# Fitting a minibinder to a Bacillales cysteine hydrolase

The binder covers a short helix rich in aromatic side chains, together with neighboring polar loops, on the surface of a cysteine hydrolase from Bacillales.

Target sequence: MRGQNEDVPDSALLILDIQKDFVGNEARMPIAKNQVSPMIDSINSIIKKADMAEIPIIYVGNEFEKKQFFSNWFRNRAALKGSVGAELDERLQIVNKVYFPKKQGDALSNAQLVNYLNNRSIKHLIIAGVFTEGCVTATAKGALRKKFKVTVIRDAVASATDKKREASIKKLSTNGILVLNSSELFQ

The starting design is a helical minibinder of 86 residues: SRRKADEFIEFLRRLRRRFADEPRIQEVIDKMIAALEKAGSFDAFFRENGADGYKHFLDLLEGVSAEAIEEFLDLLDAKYDEIMSQ

Modelled complex:
């Protein structure tokens, strides 16, 4: 008798916002510097695991519009559509061409992404990326509202500070979101 | 123009009531109203509160949820777009 996770071909891996303006050396809105390399290593590790398991891997990036004037002002004009800052960071392993832009925190605000997931009967979202307190949280909550099972990978998320990262992970855990280390994924 | 700034100021006054449970957002709104009244136009406002000015507003929002901040900024963006489309 196999475990429940061993039977779940209905999972997808979402990689949120690993973009030059958040994780790069010249980031306009950086995560904590000490979190960058460890997080990217963990993300690349789970990408390899998911690829070998034939789990859909989906890349998401902010492509903010210039007309989001006040929002852009508050985020130091990070990740504007067409800018170098919106490009995915080159350290991120790219194993397919499945990419969806977003201009809000919740990645599921993109109807094309929701359609992609539904067309493949995905019921479980595994979430990695930045910011833990921002897009990761918003997407996790949006996914729960849409009745997805949600897992966040602890060592594959990052934040503006270590304090914010830990606080946000604790909050996710208390709100019905499964939190795993990358080493535990697909065990 | 002054008319567009005044319209946005009236919107900010209404928006303050929408965020009755968010005192830090209310403080940002109050400071935005004061700065816009002083500047008299959006061009002057952004010139006077440029790249470094947003940092002061961000400091005021420390501890506010990302969701509340996003809702607030989305409402500002939508109203600004409406006014500038006139």
């Amino acid at each position: 008798m196999r475990g429940q996770n061993e039977d779940v071909p209905d999972s997808a891996l979402l990689i949120l916002d690993i973009q030059k303006d958040f994780v790069g050396n010249e980031a306009r809105m950086p995560i904590a510097k000490n979190q960058v390399s460890p997080m990217i290593d963990s993300i690349n590790s789970i990408i390899k695991k998911a690829d070998m398991a034939e789990i859909p891997i989906i890349y998401v990036g902010n492509e903010f519009e210039k007309k989001q004037f006040f929002s852009n002002w508050f985020r130091n004009r990070a990740a504007l559509k067409g800018s170098v800052g919106a490009e995915l960071d080159e350290r991120l392993q790219i194993v397919n061409k499945v990419y969806f832009p977003k201009k809000q925190g919740d990645a599921l605000s993109n109807a094309q992404l929701v359609n992609y997931l539904n067309n493949r009967s995905i019921k479980h979202l595994i979430i990695a990326g930045v910011f833990t307190e921002g897009c990761v949280t918003a997407t996790a909550k949006g996914a729960l509202r849409k009745k997805f099972k949600v897992t966040v990978i602890r060592d594959a998320v990052a934040s503006a500070t270590d304090k914010k990262r830990e606080a946000s992970i604790k909050k996710l855990s208390t709100n019905g979101i499964l939190v795993l280390n990358s080493s535990e994924l697909f065990q | 123009s002054r008319r567009k700034a005044d319209e946005f100021i009236e919107f900010l006054r209404r928006l303050r009531r929408r965020f009755a449970d968010e005192p830090r957002i209310q403080e940002v709104i109050d400071k935005m109203i004061a700065a816009l009244e002083k500047a008299g136009s959006f061009d002057a406002f952004f010139r006077e509160n440029g790249a470094d000015g947003y940092k002061h507003f961000l400091d005021l929002l420390e501890g506010v949820s990302a969701e509340a901040i996003e809702e607030f900024l989305d409402l500002l963006d939508a109203k600004y777009d409406e006014i500038m489309s006139q």

All structures and binding effects described here are predicted by computation, and none is measured in a laboratory. Each mutant is made from, and compared with, the best design so far, called the parent.

## 1. Mutant E70Q

Glu70, on binder helix 5, hydrogen-bonds to the backbone of target Gly105. What happens when its carboxylate becomes an amide?

Result: The change is predicted to be harmful, and the parent stays. Gln70 only grazes target Ser71, and binder Glu67 loses its salt bridge to target Lys141. A charged acceptor probably suits the Gly105 backbone better.

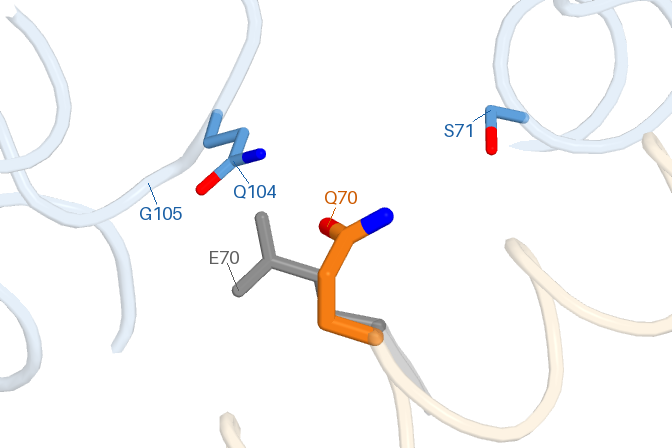
E70Q near target Ser71, Gln104 and Gly105, with the old side chain gray, the new one orange and target residues blue. The close-ups each come from a single predicted structure, whose polar contacts are dashed; the text counts only contacts that most of the models share.

## 2. Mutant E70K, D77E, D81H

Along binder helix 5, Glu70 bonds to target Gly105 and Asp81 brushes target Lys67. Binder Asp77 lies against target Gln68 and Phe70, hydrogen-bonding to the backbone of Phe69, Phe70 and Ser71 and to the Ser71 side chain. How does replacing all three fare?

Result: The set is computed to be strongly unfavorable and is dropped. Lys70 has no lasting contact, and Glu77 keeps the backbone bonds but loses the Ser71 hydroxyl. His81 gains contacts with target Lys67 and Phe69, while binder Gly50 and Tyr54 lose hydrogen bonds. No single change can be blamed.

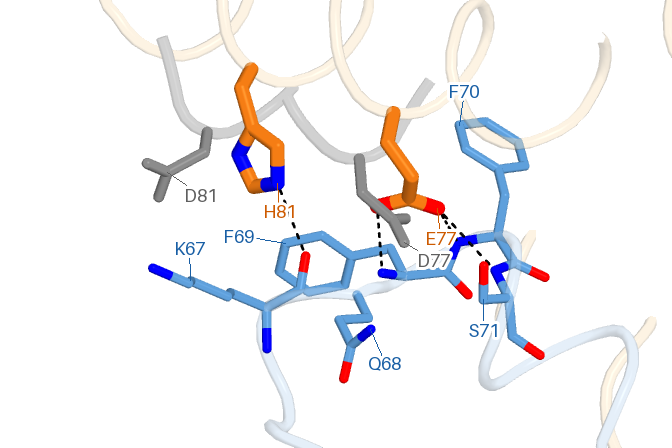
D77E and D81H beside target Lys67 through Ser71.

## 3. Mutant F46L, G50Q, Y54S

Binder Phe46 rests on target Phe69, Phe70 and Trp73, and the backbone of binder Gly50 bonds to Trp73. Binder Tyr54 touches target Trp73, Phe74 and Asn76, hydrogen-bonding to the last. What follows from changing them together?

Result: The combination is predicted to be harmless but no improvement, so the parent stays. Leu46 keeps Phe69, Ser54 keeps Trp73, and Gln50 skims both. A new contact between binder Phe45 and target Phe70 may offset some lost packing.

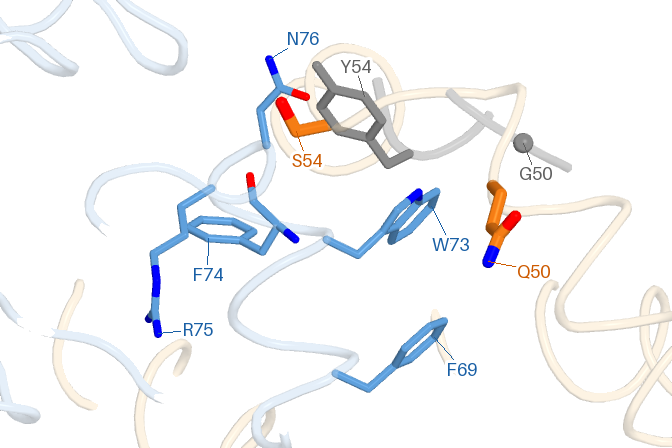
Y54S and G50Q near target Phe69, Trp73, Phe74 and Asn76, with the old binder laid onto the new pose.

## 4. Mutant D77Q

Binder Asp77 holds the target backbone from Phe69 to Ser71. How does a longer, neutral glutamine compare?

Result: It is predicted to be very harmful and is discarded. Gln77 bonds to the backbone of target Lys67, Phe69 and Phe70 but loses Ser71. Backbone NH groups are exposed at the start of a helix, and aspartate's charge and length probably cap them better.

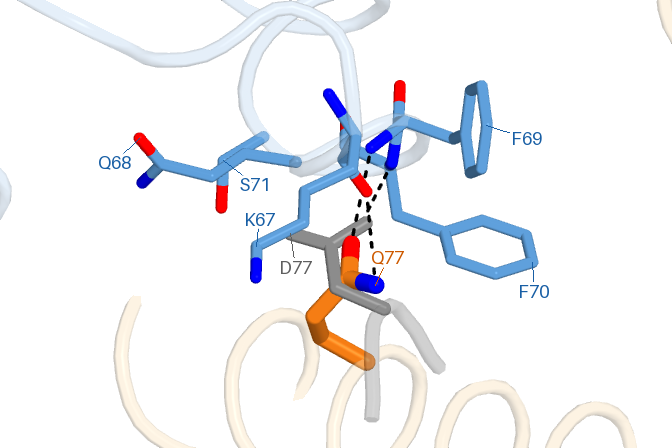
D77Q with target Lys67 through Ser71.

## 5. Mutant D74N

Asp74, on binder helix 5, makes only glancing contact with target Ser71. What does removing its charge do?

Result: The change is computed to be favorable, and this mutant becomes the parent. Asn74 hydrogen-bonds to target Gln104, plausibly because an amide can donate a bond as well as accept one.

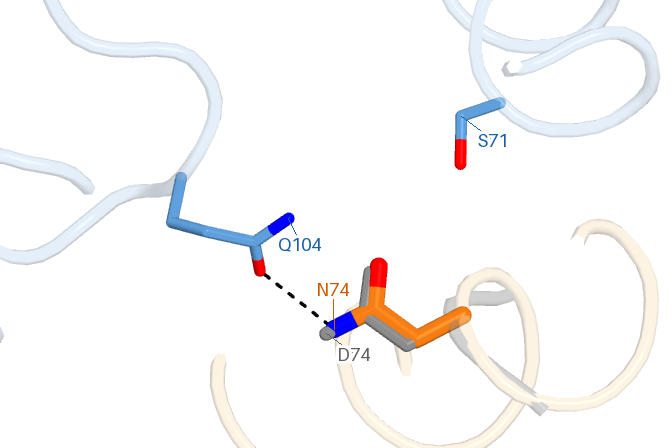
D74N with target Ser71 and Gln104.

## 6. Mutant Y80V

Tyr80, late in binder helix 5, leans on target Phe69 and Phe70. What is the effect of a compact valine?

Result: Valine is predicted to be harmful and is not kept. It touches only Phe70, and binder Asn74 loses its bond to target Gln104. The side chain seems too small to span both rings.

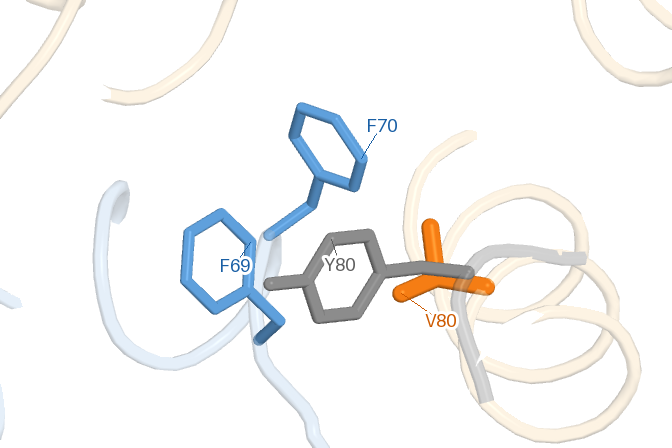
Y80V beside target Phe69 and Phe70.

## 7. Mutant D77T

Binder Asp77 hydrogen-bonds to the first turn of the target helix. How does threonine, also short and polar, fare there?

Result: The change is computed to be highly unfavorable and is dropped. The binder cannot be placed reliably, so its contacts are unknown. A neutral hydroxyl presumably cannot do the carboxylate's work.

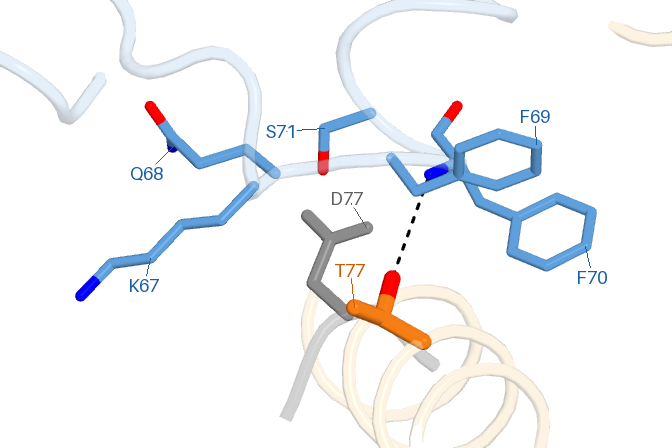
D77T with target Lys67 through Ser71.

## 8. Mutant F8M

Phe8 reaches from binder helix 1 to target Phe70. What happens when its ring gives way to a flexible chain?

Result: The swap is predicted to be harmless, without a gain, and the parent stays. Met8 also touches Phe70, suggesting that nonpolar bulk is enough here.

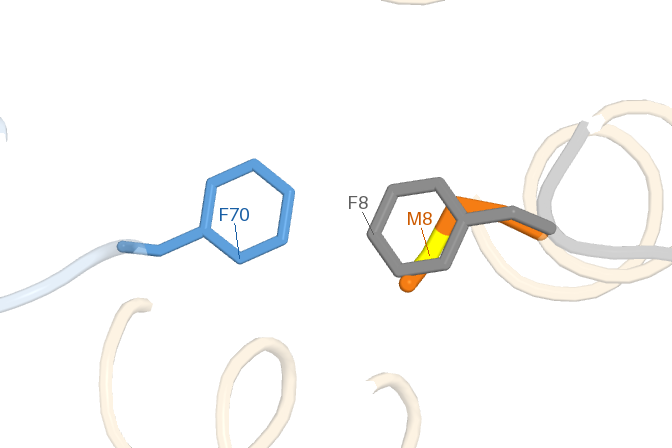
F8M beside target Phe70.

## 9. Mutant Y54H, L73Q, L76R

In the parent, Tyr54 covers target Trp73, Phe74 and Asn76. On binder helix 5, Leu73 meets target Ser71 and Phe74, and Leu76 meets target Phe70. What do more polar residues do at these sites?

Result: Together they are predicted to be very harmful and are rejected. No dependable complex emerges. Polar groups probably sit poorly against the target's rings, though the individual effects cannot be separated.

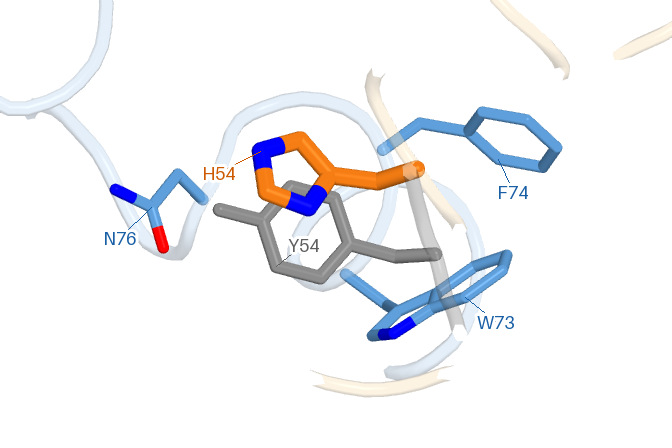
Y54H with target Trp73, Phe74 and Asn76.

## 10. Mutant F45D, Y54L, D77K

Binder Phe45 and Tyr54 both touch target Trp73, the tyrosine also reaching Phe74 and Asn76, while binder Asp77 caps the target helix. How does this triple change compare?

Result: It is computed to be strongly unfavorable and is discarded. The binding geometry is uncertain. Reversing the charge at position 77 is a likely cause, given the earlier single changes there, but the lost rings may contribute.

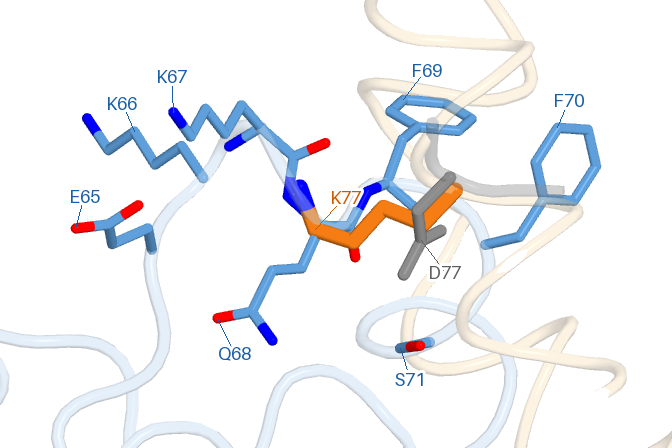
D77K near target Glu65 through Ser71, with the mutant laid onto the parent's pose.

## 11. Mutant Y54F, E70F, N74A

Binder Tyr54 lies on target Trp73, Phe74 and Asn76, and binder Glu70 and Asn74 bond to target Gly105 and Gln104, respectively. What comes of removing their polar groups?

Result: The set is predicted to be harmful, so the parent stays. Phe54 retains the tyrosine's packing, Phe70 of the binder rests on target Gly134, and Ala74 only grazes target Ser71. The lost hydrogen bonds to the target loop are the likeliest cost.

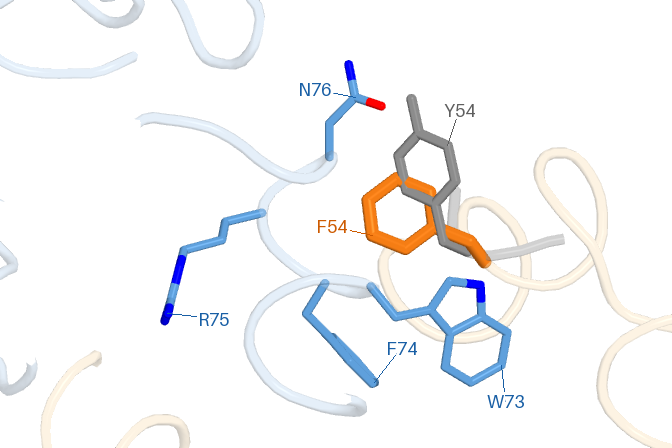
Y54F with target Trp73 through Asn76.

## 12. Mutant F8L, E62N, A66R

Binder Phe8 contacts target Phe70. Glu62, in a binder loop, brushes target Lys164, and binder Ala66 skims target Glu133 and Gly134. What is the net effect of replacing them?

Result: The mutant is computed to be unfavorable and is set aside. Arg66 settles against Glu133 and Gly134, and binder Phe42 reaches target Phe70. However, Leu8 and Asn62 make no persistent contact and binder Asn74 loses its bond, which may outweigh those gains.

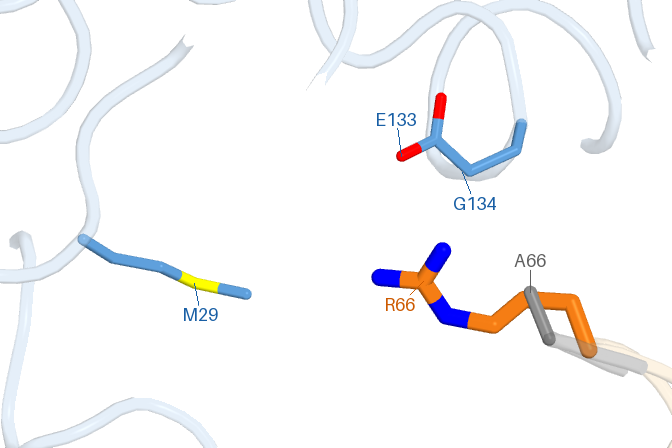
A66R near target Met29, Glu133 and Gly134.

## 13. Mutant L76P

Leu76, within binder helix 5, sits against target Phe70. What does proline do here?

Result: Proline is predicted to be very harmful and is rejected. It still touches Phe70, but binder Phe46 no longer does, and binder Asn74 and Asp77 lose their bonds to target Gln104 and Phe69, respectively. Lacking a backbone NH, proline probably distorts the helix that positions those polar residues.

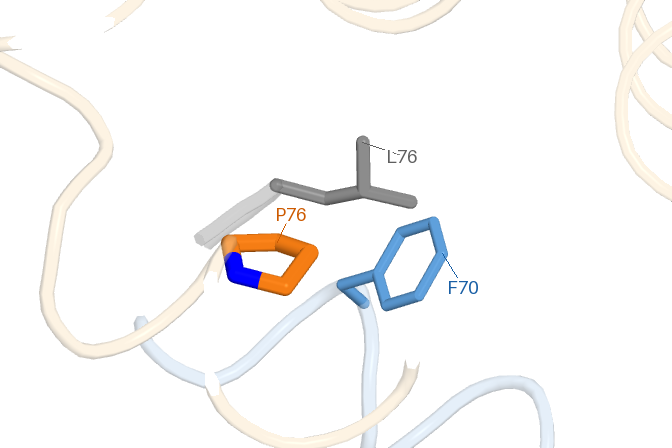
L76P beside target Phe70.

## 14. Mutant D77S

Binder Asp77 bonds to target Phe69, Phe70 and Ser71. How does a small serine compare?

Result: The change is computed to be highly unfavorable, and aspartate stays. Ser77 still bonds to Phe70 and Ser71 but misses Phe69, and binder Asn74 releases target Gln104. A partial, uncharged cap appears insufficient.

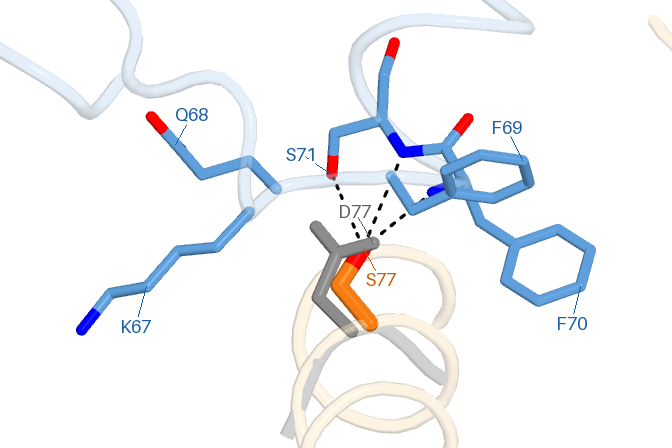
D77S with target Lys67 through Ser71.

## 15. Mutant L73K

Binder Leu73 nestles against target Ser71 and Phe74. What happens with lysine, whose carbon chain ends in a charge?

Result: Lysine is predicted to be very harmful and is dropped. It touches the same residues, while binder Asn74 loses its bond and binder Asn49 gains a backbone bond to target Trp73. These contacts hardly explain so large an effect, but the cost of burying a charge might.

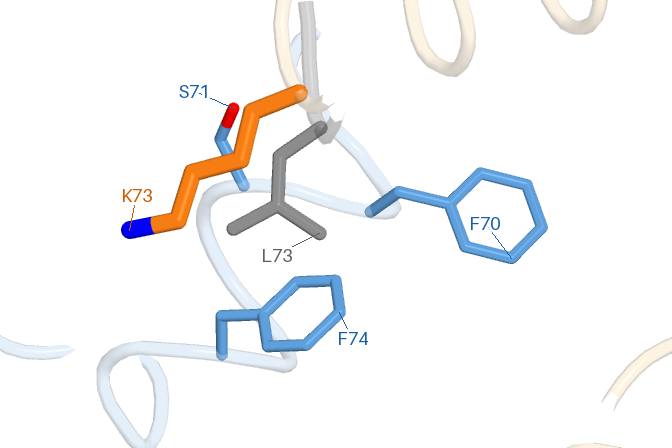
L73K with target Phe70, Ser71 and Phe74.

## 16. Mutant E62K

Binder Glu62 only just reaches target Lys164 from its loop. What does reversing its charge do?

Result: The reversal is computed to be roughly neutral, and the parent stays. Lys62 has no stable target contact, so this position is probably peripheral.

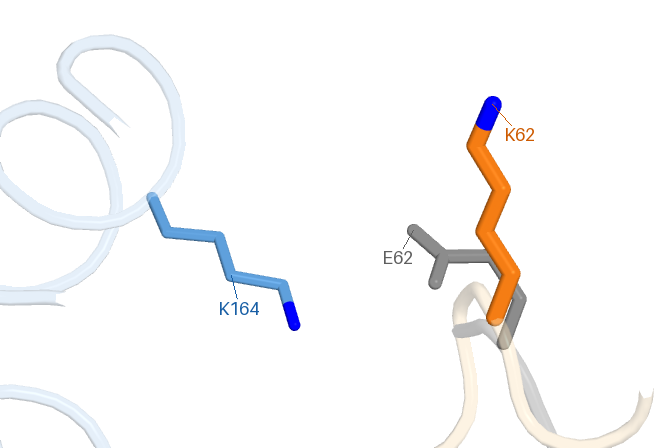
E62K with target Lys164.

## 17. Mutant R17E, F57Y, Y80H

Arg17, on binder helix 1, has no lasting target contact. Phe57, on binder helix 4, meets target Trp73 and Phe74, and binder Tyr80 meets target Phe69 and Phe70. How do the three changes fare together?

Result: The combination is predicted to be helpful and is carried forward. Tyr57 and His80 keep the same partners, Glu17 still makes no steady contact, and binder Met32 gains target Phe74. Packing may be subtly better, but the contacts offer no clear explanation and no single change earns the credit.

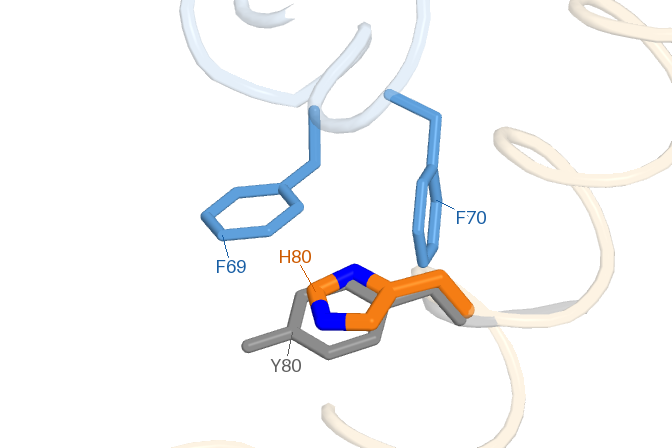
Y80H beside target Phe69 and Phe70.

## What this target wants from a binder

The best design is mutant 17, which carries R17E, F57Y, D74N and Y80H. It is computed to be far more favorable than the start, with a confidently predicted interface.

Final sequence: SRRKADEFIEFLRRLRERFADEPRIQEVIDKMIAALEKAGSFDAFFRENGADGYKHYLDLLEGVSAEAIEEFLNLLDAKHDEIMSQ

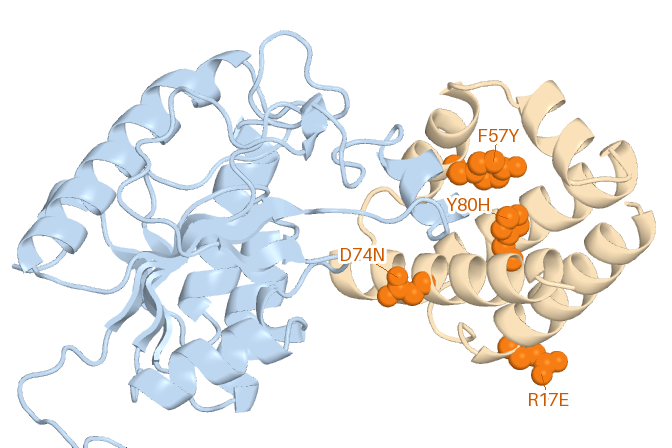
The whole final complex, with the target pale blue, the binder pale orange and side chains that differ from the start as orange spheres.

The predictions most consistently favor aspartate at binder position 77, capping the target helix at Phe69 through Ser71. Glutamine, threonine and serine are each strongly unfavorable there. Nearby, they favor binder Glu70 and Asn74 as hydrogen-bond partners for target Gly105 and Gln104.

Against the target's aromatic rings, the predictions favor leucine at binder positions 73 and 76, and a ring over valine at 80. Binder Tyr57 and His80 are supported only as a set with Glu17. Binder positions 8 and 62 allow some variation, as do 46, 50 and 54 in one joint change.

The modelled results argue against losing the aspartate cap, putting a positive charge at position 73 or introducing proline at 76, even when much of the contact with the target appears to survive.